The starting design is a 63-residue helical minibinder that lays its third helix and short tail across a mostly helical patch of a ketosteroid isomerase from Alphaproteobacteria. Every structure and binding outcome here is computed, and nothing has been measured.

Target sequence: MANSRSEIETKAAVERNRQALDRYASAWLAGDRAALAACYHDDFTLHYFGRNPLAGDHSGKAAALGILAEVTRRTNRRLLAIVDVMAGPERSGLLVRERFERDGKTAEVERLLAYTVRDGLLSECWVYDQDQAVVDAFLA

Starting binder: MSFKEELRLFFELAELKRKEGWSEEEIDQFIERYARRLLEEMGLSPAEREELEFAKLWFRYGP

Predicted structure:
Amino acid sequence: MANSRSEIETKAAVERNRQALDRYASAWLAGDRAALAACYHDDFTLHYFGRNPLAGDHSGKAAALGILAEVTRRTNRRLLAIVDVMAGPERSGLLVRERFERDGKTAEVERLLAYTVRDGLLSECWVYDQDQAVVDAFLA
Amino acid sequence: MSFKEELRLFFELAELKRKEGWSEEEIDQFIERYARRLLEEMGLSPAEREELEFAKLWFRYGP
Repeated sequence: MANSRSEIETKAAVERNRQALDRYASAWLAGDRAALAACYHDDFTLHYFGRNPLAGDHSGKAAALGILAEVTRRTNRRLLAIVDVMAGPERSGLLVRERFERDGKTAEVERLLAYTVRDGLLSECWVYDQDQAVVDAFLA
Repeated sequence: MSFKEELRLFFELAELKRKEGWSEEEIDQFIERYARRLLEEMGLSPAEREELEFAKLWFRYGP
């Protein structure tokens, strides 16, 4: 039987993960910070990379969201586009373009945001930057 | 009301003010006043105070 119980469960997981990412993407495009915060699991962990003061593993929703907000405080970070929404049974992702601005300089950066989902909420995020050196320079 | 419930209400009220066209300065003043009230009235644990500070940053600056 091609539609085994395991295949049905995998498709259901992908659908739940897609719904969680779709909610998050919609809230982000709308600029609705309350809806955005509601998309995160209380145990959310953020993995931010690079050689900058904000890099590291930030466990807990408050700490992780604080890091994301601090990036914006330093750089006036703005979402330019959500290029793609991707969902799999284990990992899901957003490919995004963002604009950073600081001290009269600007850059557009492309980022792949990889996620896990638990209980319909975002539980982990890895921020993979196309050009980490540019991001590091803006966050210094 | 619990601290978690107060934070949820805080986010909802702040977002409503943004949708109603309040200036960023007016919203910032609301954020500081609401947070001060919680600190003064609720006897927050160190962890809850940290959570409140990060919540203030989130609503001021976003993701």

At the centre, binder W58 nestles among target L36, A37, Y40, L65 and L68 and hydrogen-bonds to the backbone of target R33. Binder F54, L57 and Y61 cover the target helix running from A62 to R73, while binder P63 rests against target W28 and L36. From the first helix, binder F11 meets target A34 and A37, and binder K19 forms a salt bridge with target D32. This design is the initial baseline.

In round 1, W58→E/Y61→R/P63→R appears to compromise predicted binding severely. Three rings that lay against the target become charged side chains, and the binder can no longer be placed reliably. Charge probably suits this largely nonpolar surface poorly.

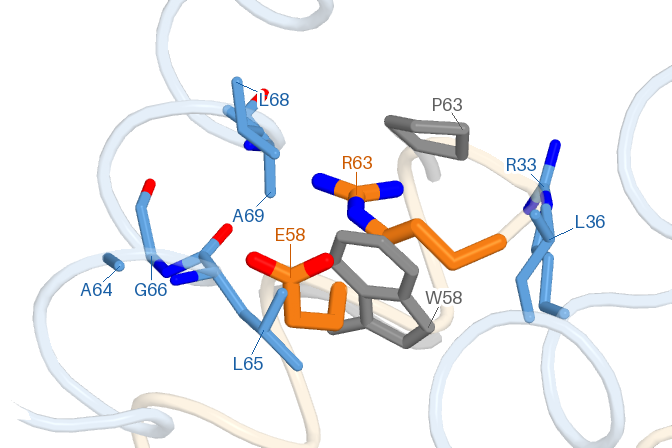
W58→E/P63→R overlaid on the baseline pose near target R33, L36 and L65, with old side chains gray, new ones orange and target residues blue. Only one of the repeated predictions is pictured each time, with dashes for its possible hydrogen bonds; the text goes by what most predictions agree on, which may be fewer bonds.

Round 2, E15→V/F59→P, is predicted to be unfavorable for binding. Binder E15 had touched target D32 and A34, and the backbone of binder F59 had bonded to target R33. The new pose is uncertain, but proline could distort that last helical turn.

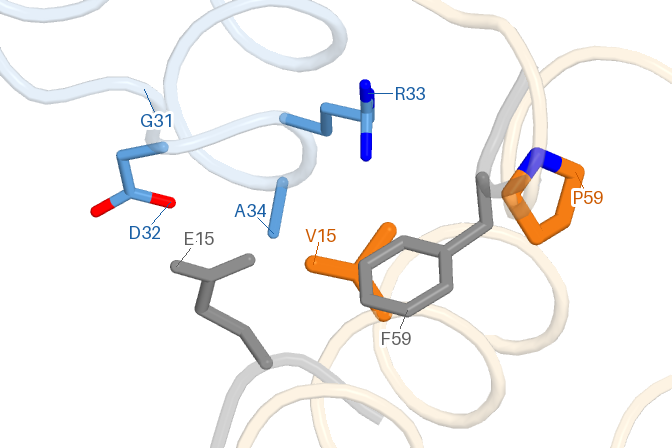
E15→V/F59→P beside target D32, R33 and A34.

With E15→R/W58→Q/F59→Y in round 3, the modelled complex seems far more loosely bound. No dependable arrangement emerges. Arginine might complement target D32 and tyrosine keeps a ring, so I suspect glutamine, which lacks tryptophan's broad nonpolar face.

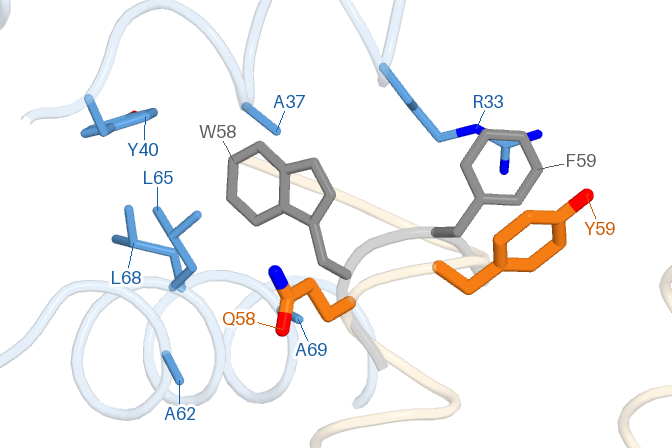
W58→Q/F59→Y near target R33, Y40 and L65.

If the binder takes on F11→L/E51→I, as in round 4, its engagement is expected to be impaired. Binder F11 had covered target A34 and A37, and binder E51 had leaned on target A62. Either contact could matter, and the docking is too uncertain to separate them.

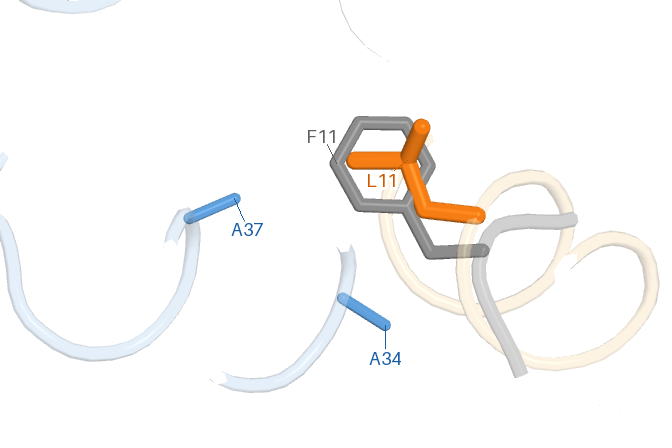
F11→L facing target A34 and A37.

As for E15→D/F54→Q/W58→K in round 5, predicted binding goes down sharply. The ring over target A62, A63 and G66 disappears along with the central tryptophan, leaving no settled pose. Lysine's charge would presumably be costly to bury among the target's leucines.

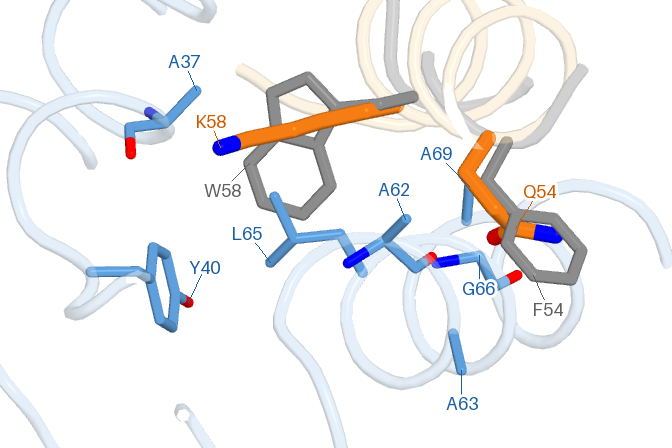
F54→Q/W58→K overlaid on the baseline pose near target Y40, A62 and L65.

In round 6, W58→R/F59→L/Y61→R appears to weaken computed binding greatly. Binder Y61 had lain along target A69, T72 and R73, so arginine there could meet a like charge, while another replaces the tryptophan. Without a trustworthy pose, that repulsion remains a guess.

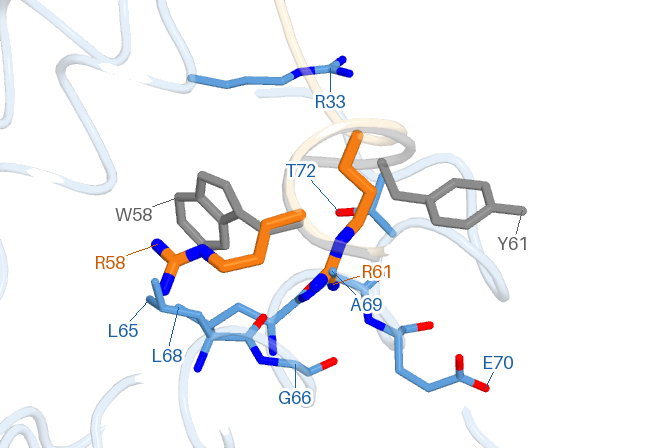
W58→R/Y61→R overlaid on the baseline pose near target R33, L65, A69 and T72.

For round 7, W58→D/G62→Q, the predicted effect is unfavorable. Aspartate is short and charged where tryptophan filled a hydrophobic hollow, and glutamine adds bulk where binder G62 only grazed target R33, L68, A69 and T72. Where the variant sits is unresolved.

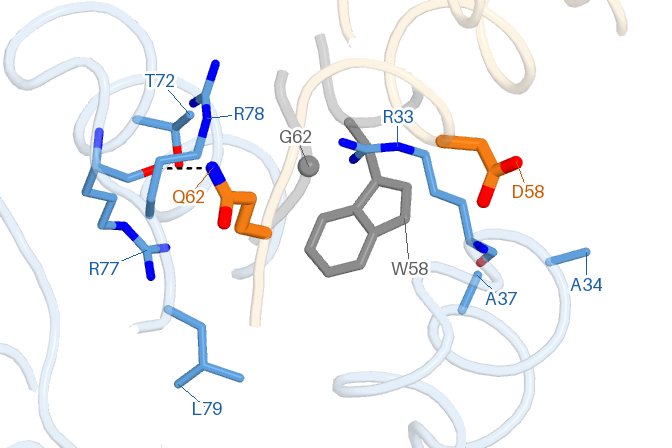
W58→D/G62→Q near target R33, A37, T72 and R77.

With F54→E/L57→A/F59→I in round 8, the modelled complex seems much more tightly bound. Binder E54 stays against target A62 and G66 and adds a hydrogen bond to the backbone of target A63. Binder A57 now only brushes target A69, and binder I59 keeps the backbone bond to target R33 while giving up the packing there. The new polar contact may help fix the helix in place, though no substitution is isolated. This design becomes the baseline.

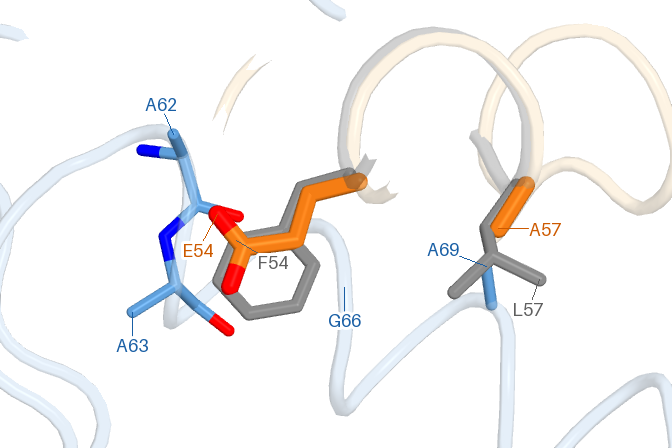
F54→E/L57→A along target A62, A63, G66 and A69.

Given E51→R/E54→V/G62→L in round 9, the binder is expected to engage far less well. Valine cannot make glutamate's hydrogen bond to target A63, and leucine may crowd the tail near target L68 and T72. No reliable pose is available to check either idea.

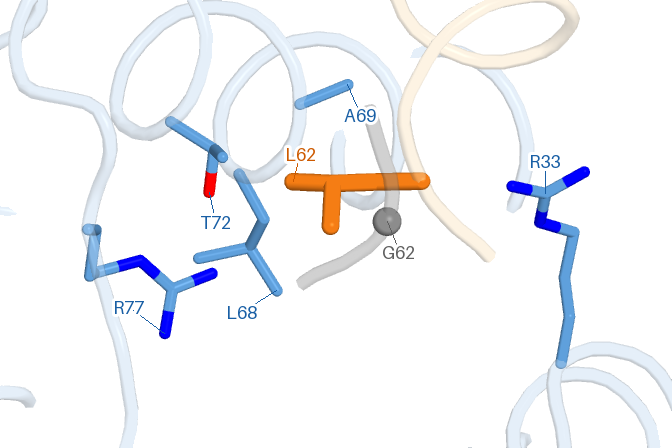
G62→L near target R33, L68 and T72.

On E15→R/R18→K, round 10, predicted binding drops steeply. Binder E15 sat near the like-charged target D32, so reversing its charge looks attractive, but in the baseline it also bonds to the backbone of target R33. Losing that bond may contribute to the now ill-defined pose, as may changing binder R18, which lay near the same arginine.

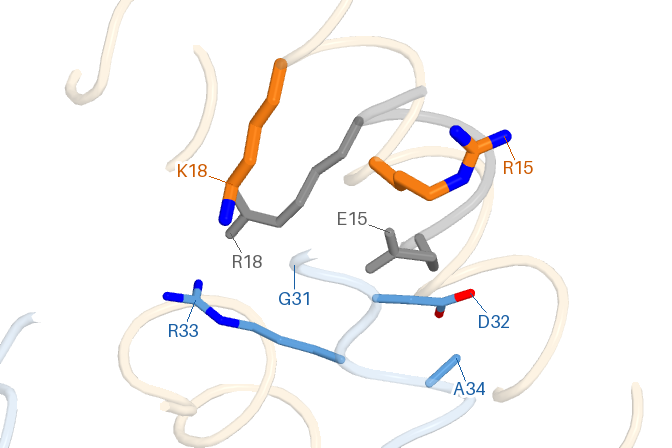
E15→R/R18→K beside target D32, R33 and A34.

In round 11, L13→V/E54→F/I59→F appears to compromise predicted binding badly. The restored binder F54 contacts only target A62, with no bond to target A63, while binder F59 keeps the backbone bond to target R33. Binder E15 also loses its hold on target R33 and A34. This suggests that binder E54, I59 or both matter, although position 13, which has no lasting target contact, could act through the fold.

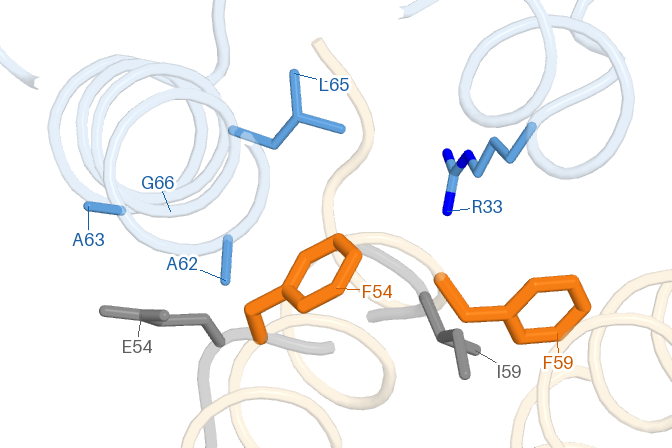
E54→F/I59→F near target R33, A62 and A63.

Round 12, R18→Y/Y61→D, is computed to be strongly unfavorable. It removes a positive charge near target R33, but also the ring lying on target A69, T72 and R73, and the binder finds no clear seat. Aspartate probably cannot cover that stretch.

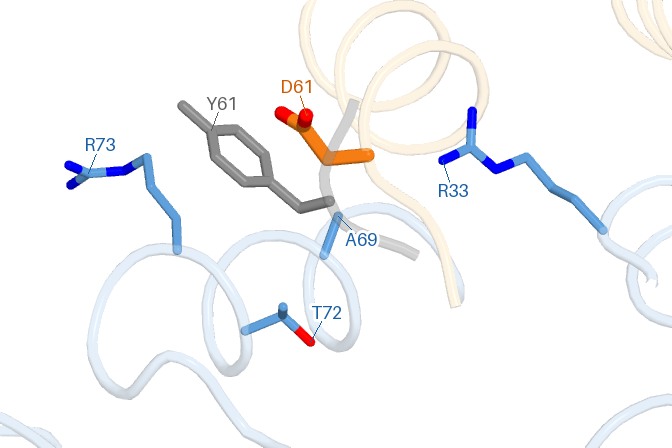
Y61→D beside target A69, T72 and R73.

With E15→W/E51→F/W58→V in round 13, the predicted complex seems much looser. Aromatics replace the glutamates by target D32 and A62, while the central side chain shrinks. The placement is doubtful, but nonpolar bulk at the rim seems unable to offset a smaller anchor.

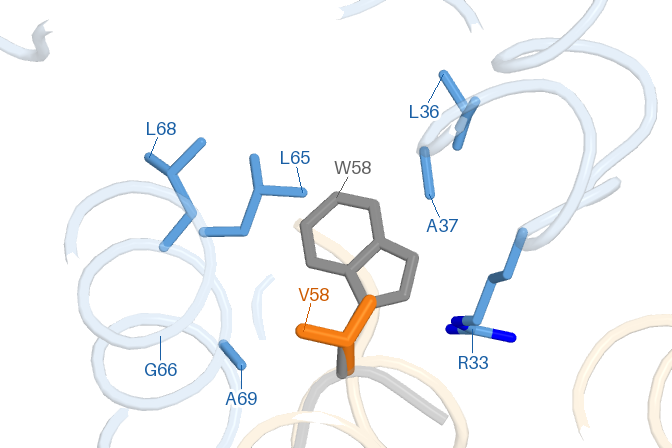
W58→V among target L36, A37, L65 and L68.

If the binder takes on R18→D/W58→F/P63→W, as in round 14, its engagement is predicted to suffer greatly. Aspartate could in principle pair with target R33, yet no convincing pose results. Phenylalanine lacks the ring NH that can bond to that residue's backbone, and tryptophan may be too large for proline's place by target W28 and L36.

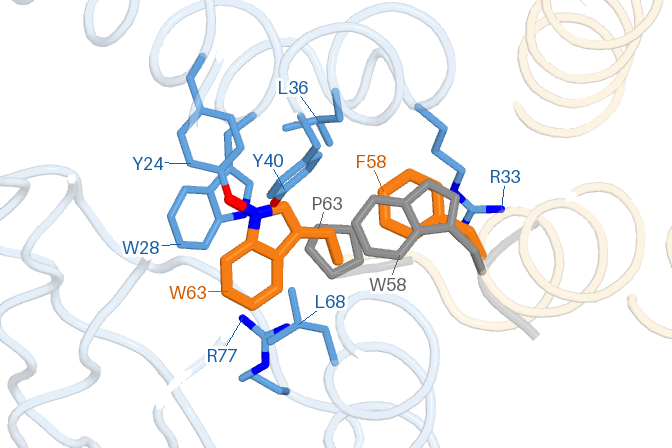
W58→F/P63→W near target W28, R33, L36 and Y40.

As for E12→R/E15→D in round 15, computed binding falls a long way. Binder position 12 goes from skimming target A34 to a salt bridge with target D32, and binder D15 bonds to the backbone of target A34 instead of R33, shedding its packing. The tail's bonds change too: binder Y61 and G62 gain backbone bonds to target T72 and R33 respectively, while binder P63 loses its bonds to target T72 and R77. The new contacts apparently do not repay the old.

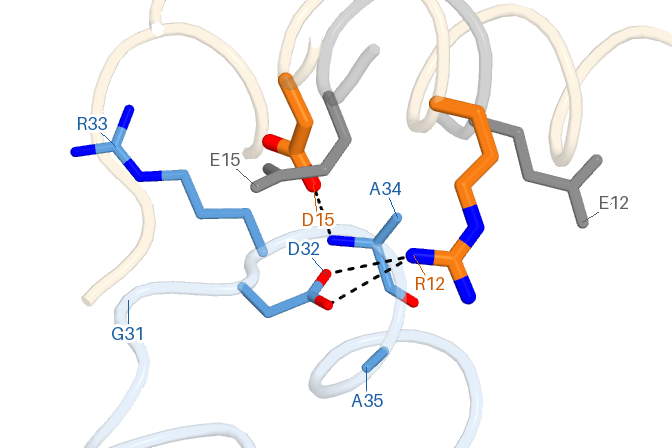
E12→R/E15→D beside target D32, R33 and A34.

In round 16, E54→I/A57→V/G62→F appears to undermine predicted binding heavily. The side chain that bonded to target A63 is gone, and the docking becomes indefinite. Two β-branched residues may strain the helix, and phenylalanine may not fit where glycine did.

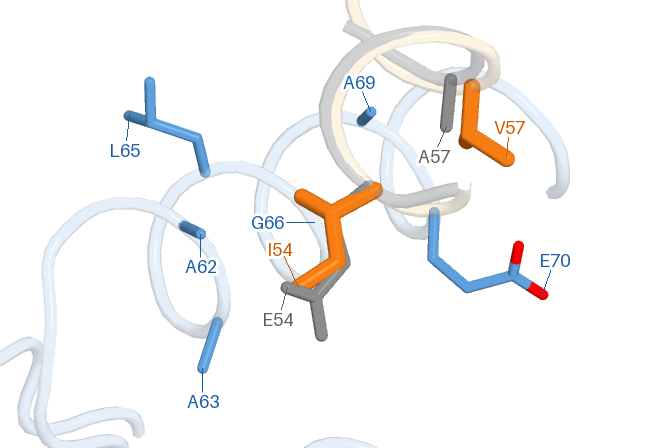
E54→I/A57→V overlaid on the baseline pose along target A62, A63, G66 and A69.

For round 17, E51→D/G62→W, the modelled effect is very unfavorable. The acid by target A62 merely shortens, whereas the tail glycine becomes the largest residue. I suspect crowding near target R33 and T72, though the pose is too uncertain to show it.

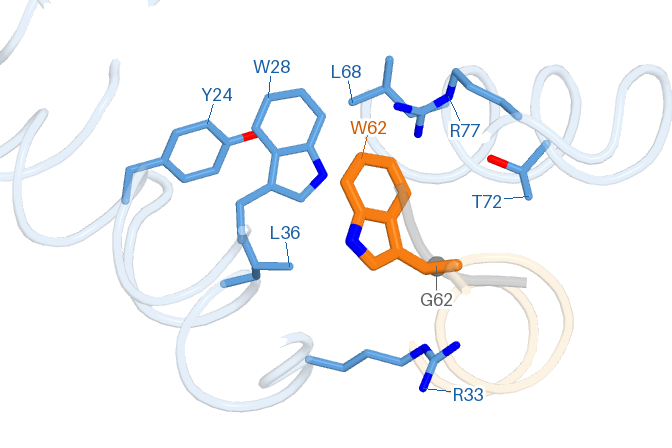
G62→W near target W28, R33, L68 and T72.

With L7→I/E50→V in round 18, the modelled complex seems more tightly bound. Neither position touches the target consistently, before or after, and binder W58 actually loses its contact with target Y40. The contacts do not explain the gain. Both substitutions carry forward into the new baseline.

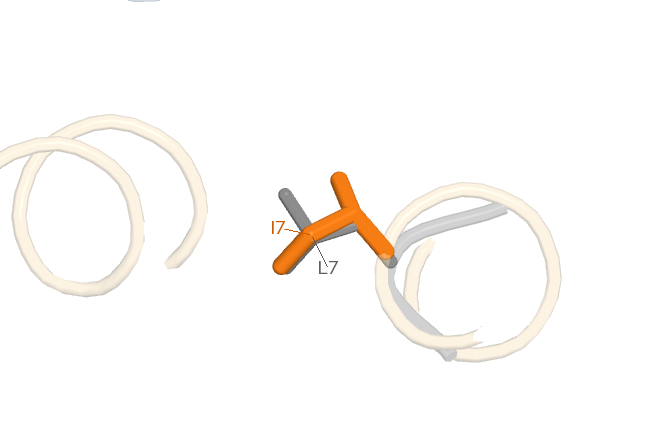
L7→I, with no target residue close enough to draw.

Given E54→S/W58→L in round 19, the binder's engagement is expected to be greatly impaired. Binder S54 touches only target A62 and bonds to its backbone instead of that of A63. Binder L58 reaches only target L65, giving up target R33, L36, A37 and L68. Binder E15 loses its packing and binder K19 its salt bridge, suggesting that the loosening spreads to the first helix.

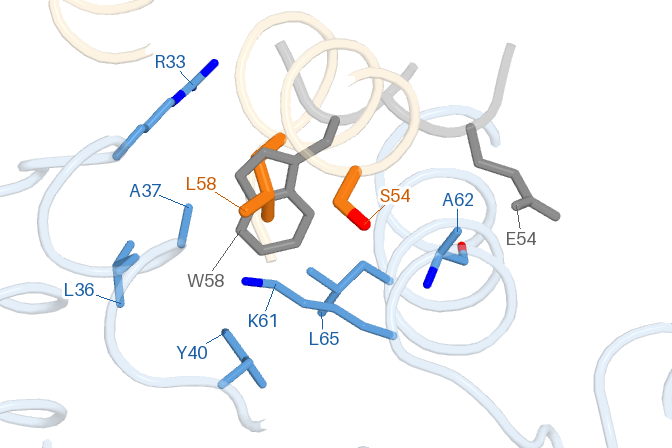
E54→S/W58→L near target R33, L36, A62 and L65.

The best design is the one from round 18, which carries L7→I/E50→V/F54→E/L57→A/F59→I and is predicted, with a well-defined interface, to bind far better than the start.

Final binder: MSFKEEIRLFFELAELKRKEGWSEEEIDQFIERYARRLLEEMGLSPAERVELEEAKAWIRYGP

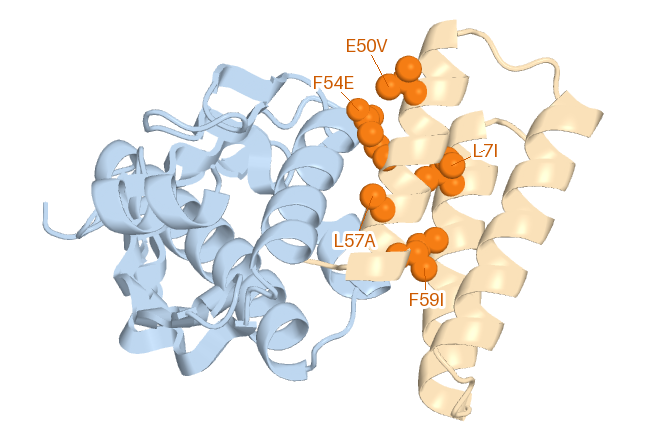
The final complex, with the target pale blue, the binder pale orange and the side chains that differ from the start as orange spheres.

The predictions favor a tryptophan at binder position 58, filling the hollow by target L36, A37, L65 and L68 while bonding to the backbone of target R33. Every variant lacking it fares worse, though each also carries other changes. Along the same binder helix, they favor E54 reaching the backbone of target A63, in combination with A57 and I59, and the Y61 ring over target A69, T72 and R73. The backbone at binder positions 59 and 60 holds target R33, and the preferred tail keeps a small G62 and a P63 seated against target W28 and L36.

On the binder's first helix, the favored set is aromatic F11 over the target's alanines, K19 paired with target D32, and E15 with its bond to the backbone of target R33. The things to avoid, as far as these combined substitutions show, are charge or a smaller side chain at binder position 58, charge at 61, bulk at 62 and 63, and replacing binder E15 or R18 simply because each sits near a like charge.